# A minibinder against a C1q domain-containing protein

The target is a C1q domain-containing protein from Bacillus inaquosorum, possibly a single domain of it: MAANAASGVLFQNEQFDLANEYNPDTSTFSPRTAGVYSLNAAVEFQANANVDFNLEVVFLVNQDVVGGNNETQAGNLPAVVAITEILQLNAKDTVTVAMRSTAAGTIQETTRTRFAAARVPSLTS

The starting design is a 73-residue minibinder: SKDEREYLRVAKRFMEIFADNFHYKSDEEIRKMMEAEIEKVKSKRAKKGLKEYLEEIFDENSPYIMGAGWYYN

Folding the sequences together gives this model.
Amino acid sequence: MAANAASGVLFQNEQFDLANEYNPDTSTFSPRTAGVYSLNAAVEFQANANVDFNLEVVFLVNQDVVGGNNETQAGNLPAVVAITEILQLNAKDTVTVAMRSTAAGTIQETTRTRFAAARVPSLTS
Amino acid sequence: SKDEREYLRVAKRFMEIFADNFHYKSDEEIRKMMEAEIEKVKSKRAKKGLKEYLEEIFDENSPYIMGAGWYYN
């Protein structure tokens, strides 16, 4: 990952997709049904050089930034930035994860680099 | 509403629990962790809704409630 460049994050090792709503080739979640969705993602990142860095991770909903988080980390330690949102989505909306780091580095292929989504039923009276 | 906010807060916590533990724990163990979160809920309305949601999450005939977990390859 290049320093200071916004980049889409790939999550291509599909663990489950009960409703067939995830495209691993593009790492895109696209719900089949309008509803309220719980979104969870995390990215683990290690800088190439021993220099302090900031890692920002966001959701993109229909290419617009929705939510996000960032962390400043010592250069010799990985950063793990997690984001969680509850959003109303329409059918065929697209959800992806993007990142930016102030230092060049690599996304770590661990279980702390993840993307998940689930529908949340409405609370009835 | 206050009930809806508490419901959504714990529903969000369910997804975090599932995603964090899917590789390491059985469905029964994960369900128990979610039940423990329900027991902390004070609102009776939210608690009822969360129990119903929990039953949907683990219902083998309801494939549309839990989405997918995806790790960086």

The structures are computed, and every statement about binding rests on a predicted interface, not a measurement.

The binder's first helix lies across a target sheet, with Met15 on the target's Ser38 and Ala116 to Ala118, and Asp20 in a salt bridge with target Arg114. Binder Tyr7, Arg45 and Tyr53 hold the target's tail, around Val120 to Leu123. The binder's C-terminal segment pairs backbone to backbone with target Thr113, Phe115 and Ala117. Mutated positions below are always the binder's.

## Round 1

With leucine in place of Ala11, valine in place of Ile65, phenylalanine in place of Met66 and glycine in place of Tyr71, predicted binding goes down. Only Tyr71 was well engaged, on target Gln15 and Thr111. Glycine removes that ring, a possible cost, but the variant has no reliable pose to inspect.

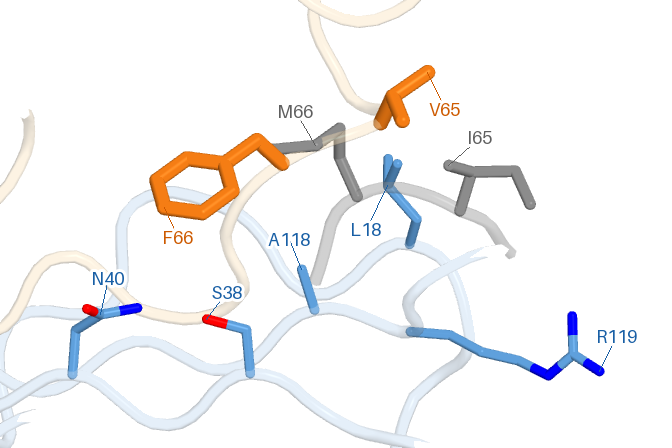
Phe66 and Val65 with target Leu18, Ala118 and Arg119; old side chains are gray, new ones orange and target residues blue. The close-ups each come from a single predicted structure, whose polar contacts are dashed; the discussion ignores those that don't recur across predictions.

## Round 2

In the presence of glycine in place of both Ile65 and Ala68, and phenylalanine in place of Gly69, modelled binding appears greatly enhanced. Gly69 only brushed the target, whereas Phe69 packs against its Tyr22, Phe29 and Phe115 and pairs with its Ala117 backbone. Gly68 bonds to the backbone of target Leu18. Covering that aromatic patch plausibly helps, though no mutation is isolated. All three carry forward.

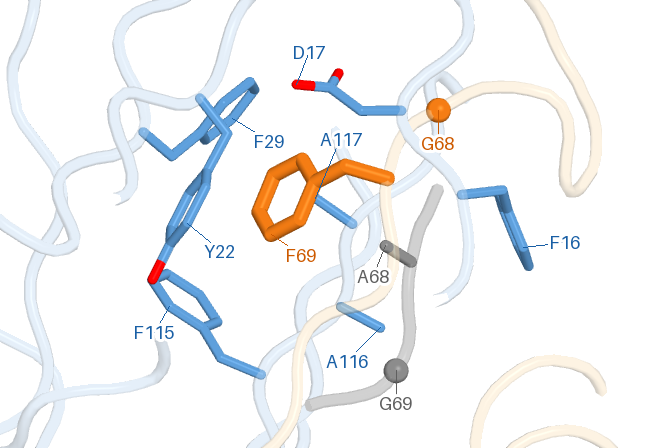
Phe69 and Gly68 with target Tyr22, Phe29 and Phe115, the old binder laid onto the new pose.

## Round 3

With serine in place of Glu16 and tyrosine in place of Pro63, the binder is predicted to fall far behind the best design so far. Ser16 hydrogen-bonds to target Thr84, where glutamate packed, and Tyr63 newly reaches target Ala19, Glu21 and Arg119. However, binder Met15 and Ala19 both leave target Asn40, so the new contacts may come at the helix's expense.

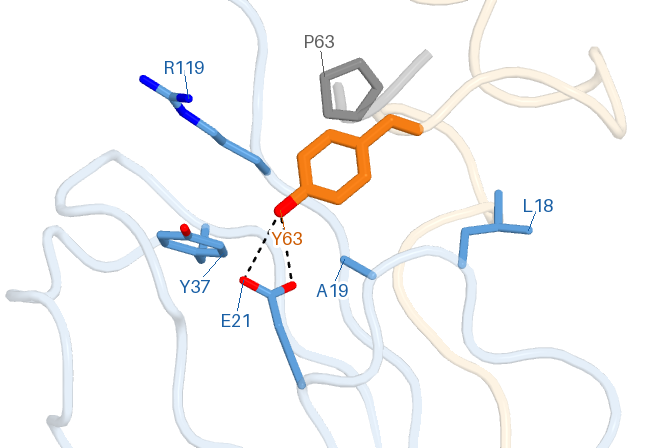
Tyr63 with target Ala19, Glu21 and Arg119.

## Round 4

If we introduce lysine in place of Asp20, phenylalanine in place of Tyr71 and aspartate in place of Asn73, the predicted verdict is severe impairment. No trustworthy pose emerges. Lysine would put a positive charge by target Arg114, Asp20's former partner, while Asp73 could repel target Glu109. Phe71 lacks the hydroxyl that may have bonded to target Glu14.

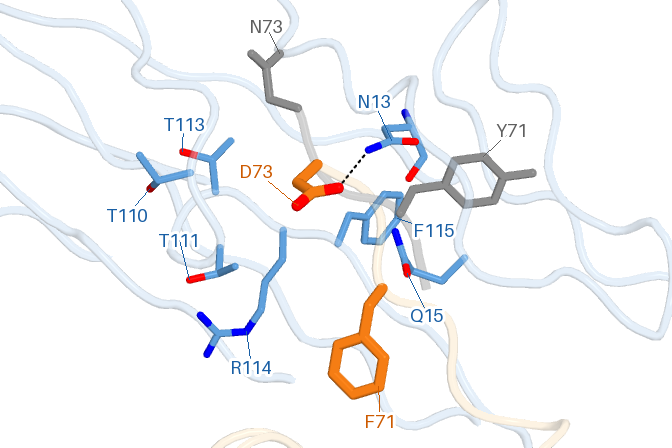
Phe71 and Asp73 with target Asn13, Thr113 and Phe115.

## Round 5

The variant with serine in place of Gly49 and threonine in place of Tyr64 probably binds much worse, by prediction. Gly49 grazed target Leu123, and Tyr64 lay against target Arg119. Threonine cannot offer arginine the same flat face, though with the pose uncertain this is conjecture.

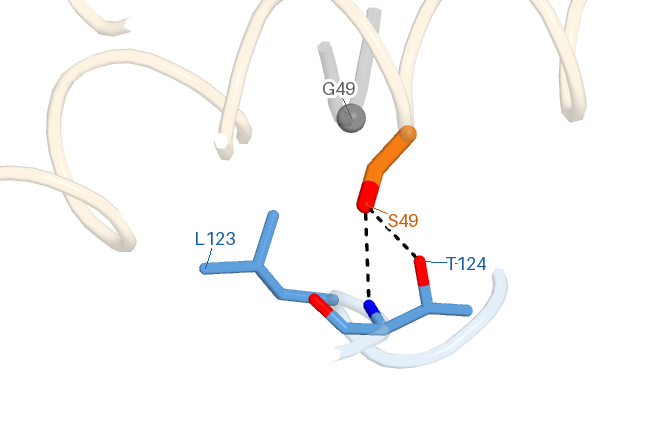
Ser49 with target Leu123 and Thr124.

## Round 6

With glutamate in place of Met15 and tyrosine in place of Phe69, computed binding drops sharply, and the model cannot place the binder reliably. Met15 covered small, uncharged target residues, including Ser38 and Ala117, where a carboxylate would be costly to bury. Tyr69 would also bring a hydroxyl to the target's aromatic patch.

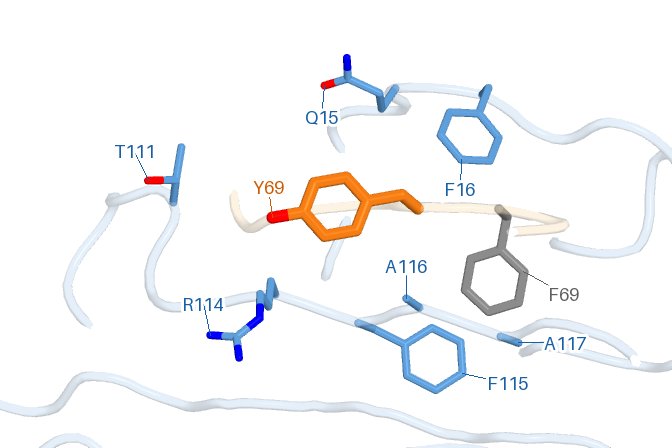
Tyr69 with target Phe16, Phe115 and Ala117.

## Round 7

Given serine in place of Glu16, tryptophan in place of Glu56 and arginine in place of Tyr71, predicted binding appears greatly diminished. Glu16 rested on target Thr84, Glu56 skimmed target Pro121, and Tyr71 sat against target Phe11 and Tyr22. Arginine may suit those rings poorly, but no dependable pose shows it.

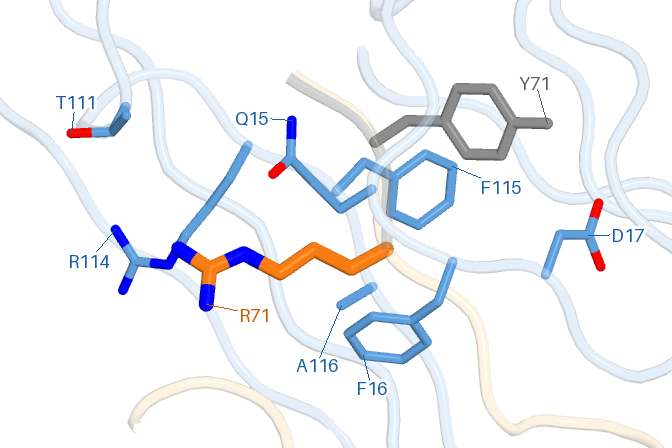
Arg71 with target Gln15, Phe16 and Arg114.

## Round 8

With valine in place of Tyr7, glutamine in place of Glu16, and phenylalanine in place of both Tyr53 and Met66, the binder is expected to trail the best design so far badly. Its placement is uncertain. Both tyrosines packed on target Val120, and Tyr7 bonded to the backbone of target Pro121. Valine has neither the reach nor the hydroxyl, which may loosen the hold on the tail.

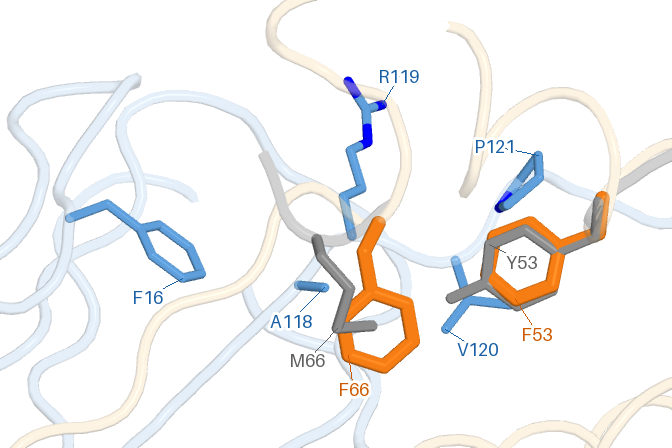
Phe53 and Phe66 with target Phe16, Val120 and Pro121, the variant laid onto the earlier design's pose.

## Round 9

For alanine in place of Trp70 and histidine in place of Tyr71, the computed verdict is heavy impairment, with no convincing pose. Trp70 lay on target Gln15, Phe16, Arg114 and Ala116, and Tyr71 against target Phe11 and Tyr22. Shrinking both probably strips much of the strand's packing.

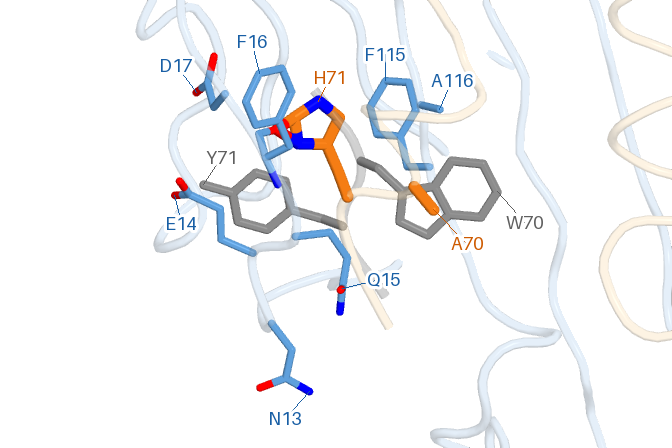
His71 and Ala70 with target Glu14, Phe16 and Phe115.

## Round 10

The variant with tyrosine in place of His23 and valine in place of both Phe69 and Trp70 is predicted to bind far worse. His23 touched target Thr111, while the other two spread across the target's Phe16, Tyr22 and Phe29. Valine suits strands, but is presumably too short to replace those rings. The pose is unresolved.

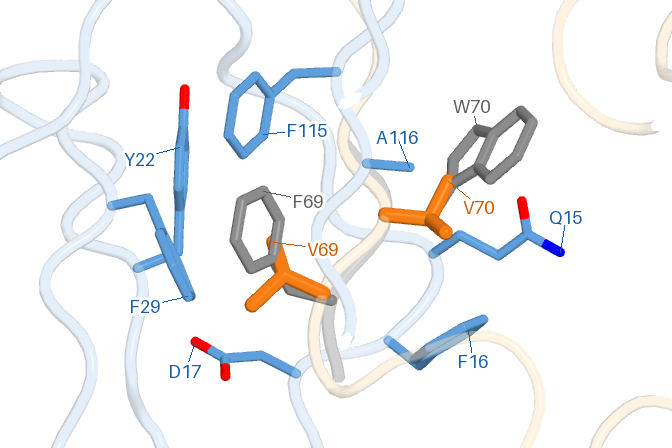
Val69 and Val70 with target Phe16, Tyr22 and Phe29.

## Round 11

With glutamate in place of Asp3 and valine in place of Ala19, predicted binding goes up. Position 3 still only grazes target Leu123, and position 19 still packs on target Asn40 and Arg114. Valine may fill that space better, but the unchanged partners leave the gain unexplained. Both carry forward. In this model the strand sits differently, with Trp70 now against target Phe29 and Ala117.

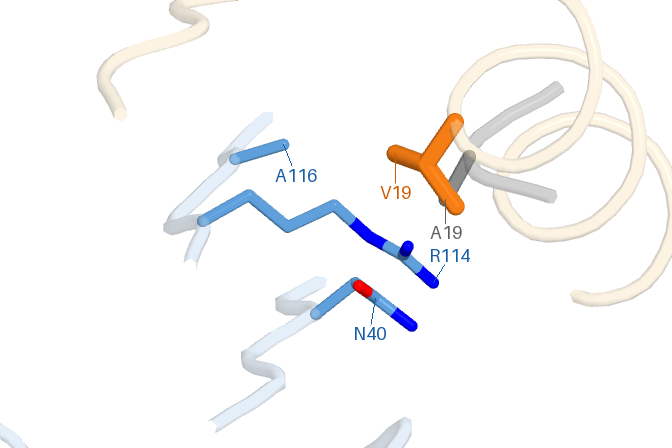
Val19 with target Asn40, Arg114 and Ala116.

## Round 12

In the presence of threonine in place of His23, leucine in place of Gly49, asparagine in place of Tyr53 and aspartate in place of Asn73, modelled binding appears much weaker. Tyr53 packed on target Val120 and Pro121, and Asn73 bonded to target Asn13 and Gln15. Losing the ring is one plausible cause, but there is no firm pose to check.

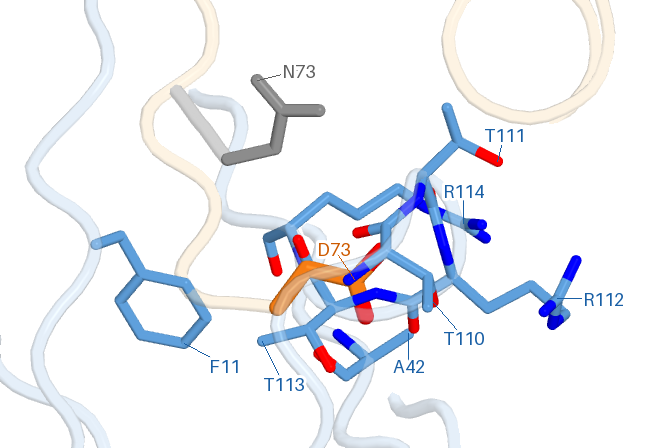
Asp73 with target Thr111, Thr113 and Arg114, the variant laid onto the earlier design's pose.

## Round 13

With lysine in place of Arg45, serine in place of Ala46 and asparagine in place of Gly67, the binder is predicted to underperform the best design so far. Lys45 still packs on target Leu123 but loses arginine's hydrogen bonds to the tail's backbone, which may account for the decline. Ser46 and Asn67 make only glancing contact.

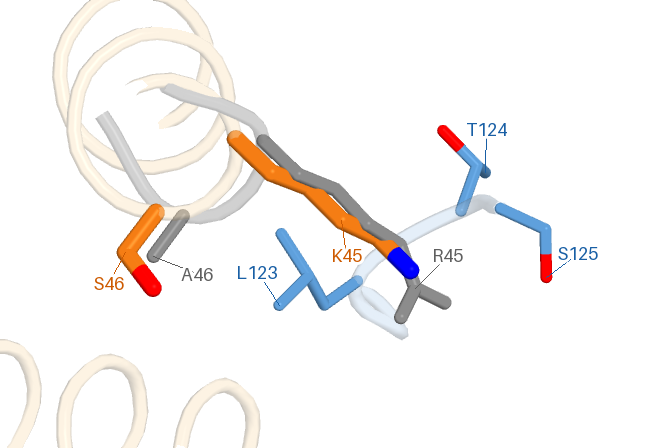
Lys45 and Ser46 with target Leu123, Thr124 and Ser125.

## Round 14

If we introduce glutamate in place of Gly65 and arginine in place of Trp70, the predicted verdict is a large impairment. Glu65 picks up target Leu18. Arg70, however, leaves tryptophan's site by target Phe29 and Tyr37 and settles on target Gln15 and Phe16, close to the like charge of target Arg114. Lost packing and repulsion probably both matter.

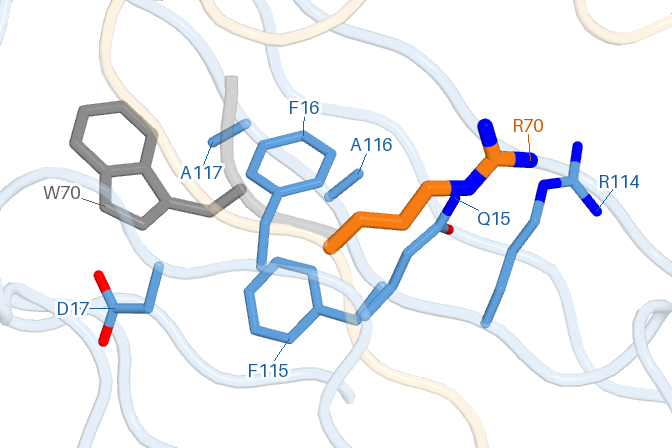
Arg70 with target Gln15, Phe16 and Arg114.

## Round 15

The variant with alanine in place of Val19, alanine in place of Gly68 and valine in place of Trp70 probably binds far worse, by computation. It undoes two earlier mutations and removes the large ring from beside target Phe29 and Tyr37. That loss seems a likely contributor, although no credible pose results.

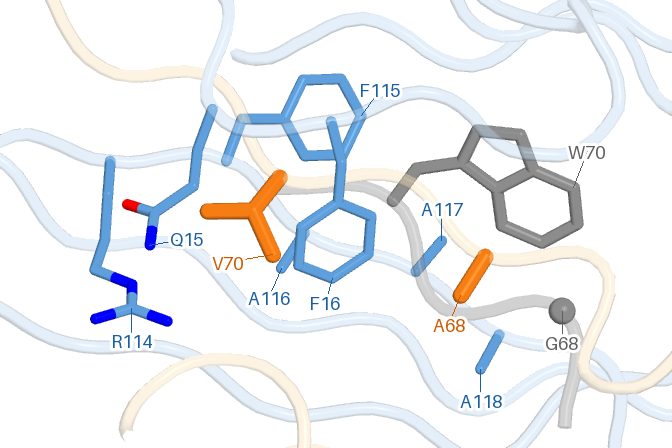
Val70 and Ala68 with target Phe16, Ala116 and Ala117.

## Round 16

With proline in place of Ala11, glutamate in place of Asp20 and lysine in place of Arg45, expected binding falls steeply and the pose becomes unreliable. Ala11 packed on target Val120 from within the first helix, which proline would tend to disrupt. The other two keep their charges but could disturb bonds to target Arg114 and the tail.

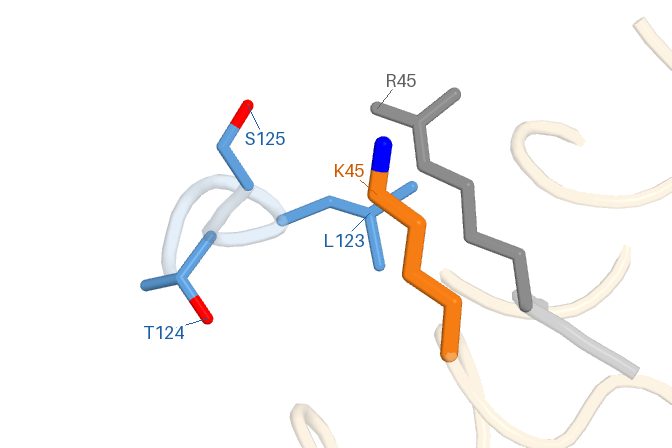
Lys45 with target Leu123, Thr124 and Ser125.

## Round 17

Given lysine in place of Gly65 and serine in place of Gly67, predicted binding appears essentially unaffected. Neither glycine had a steady contact. Lys65 now brushes target Leu18 and Ser67 bonds to its backbone, while binder Gly68 pairs with target Ala117. Extra hydrogen bonds need not bring a gain, and these mutations are not kept.

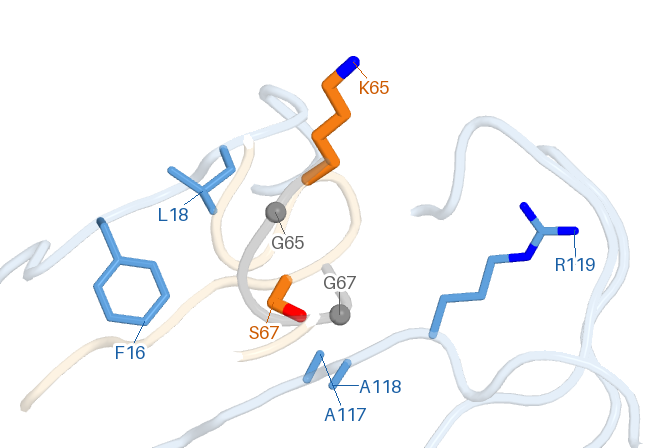
Ser67 and Lys65 with target Leu18 and Ala117, the old binder laid onto the new pose.

## Round 18

With isoleucine in place of Tyr7, arginine in place of Glu16, phenylalanine in place of Trp70 and methionine in place of Asn73, the binder is predicted to lag far behind the best design so far. No clear pose is found. Tyr7, Trp70 and Asn73 hydrogen-bonded to target Pro121, Asp17 and Gln15 respectively, and their nonpolar replacements may be unable to compensate.

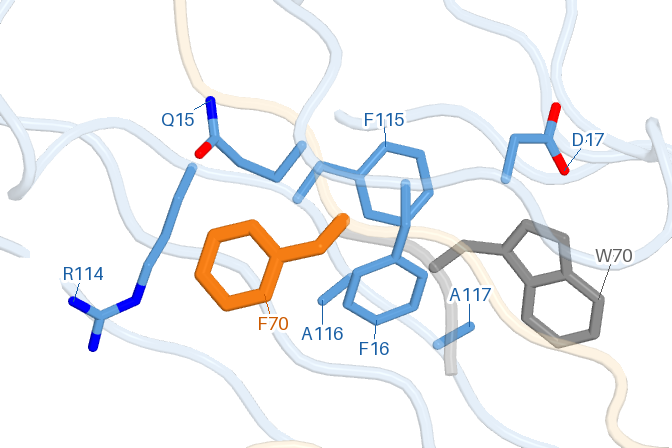
Phe70 with target Phe16, Asp17 and Phe115.

## Round 19

For tyrosine in place of Leu8, valine in place of Gly49, lysine in place of Gly67 and glutamate in place of Tyr71, the predicted verdict is a large improvement. Tyr8 keeps target Ile86 and adds target Val120, and Val49 packs on target Leu123, which glycine only grazed. Lys67 pairs with the backbone of target Leu18 and Ala117 and lies along target Phe29 and Arg119. Glu71 pairs with target Gln12 and Asn13, where tyrosine paired with Gln15 and Phe16.

The strand has shifted, putting binder Trp70 against target Phe11, Tyr22 and Phe29. Better pairing and fuller packing probably share the credit, and all four mutations are kept.

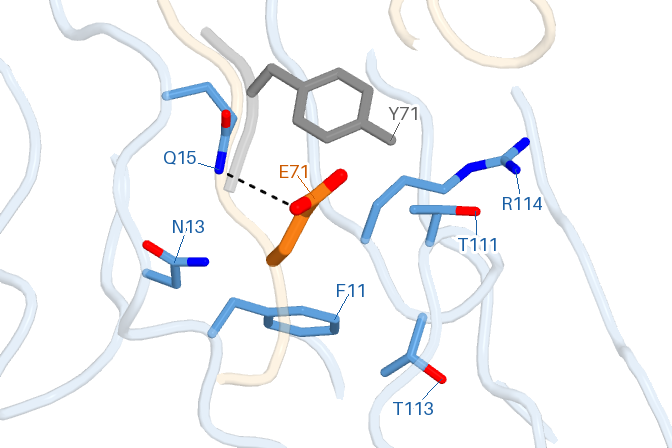
Glu71 with target Asn13, Gln15 and Arg114, the old binder laid onto the new pose.

## The final design

The best design overall combines rounds 2, 11 and 19, and is predicted to bind far better than the start, with a confidently modelled interface: SKEEREYYRVAKRFMEIFVDNFHYKSDEEIRKMMEAEIEKVKSKRAKKVLKEYLEEIFDENSPYGMKGFWEYN

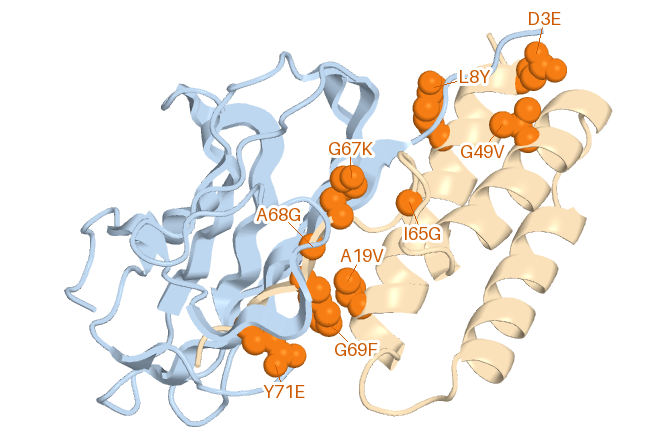
The final complex, with the target pale blue, the binder pale orange and side chains that differ from the start as orange spheres.

## What this target wants

The predictions favor a binder strand, here positions 67 to 72, that pairs with the target's backbone on both sides, along Gln12 to Leu18 and Thr113 to Ala117. It needs large aromatics: Phe69 over target Phe16 and Arg114, and Trp70 against target Tyr22, Phe29 and Phe115. Every variant replacing Trp70 is predicted to bind far worse, though always alongside other mutations. The strand's register varies between models, so individual contacts deserve caution. Position 71 can be polar, and 67 accommodates a long lysine.

On the first helix, the models favor nonpolar Met15 over the target's Ser38 and Ala116 to Ala118, with Val19 and acidic Asp20 at target Arg114. The target's Val120, Pro121 and Leu123 suit tyrosines at binder positions 7, 8, 53 and 64, with Val49 and Arg45 alongside.

Since mutations always came in groups, the warnings are inferences. The predictions argue against shrinking these aromatics, burying a charge at 15, putting proline in the first helix, or bringing positive charge up to target Arg114.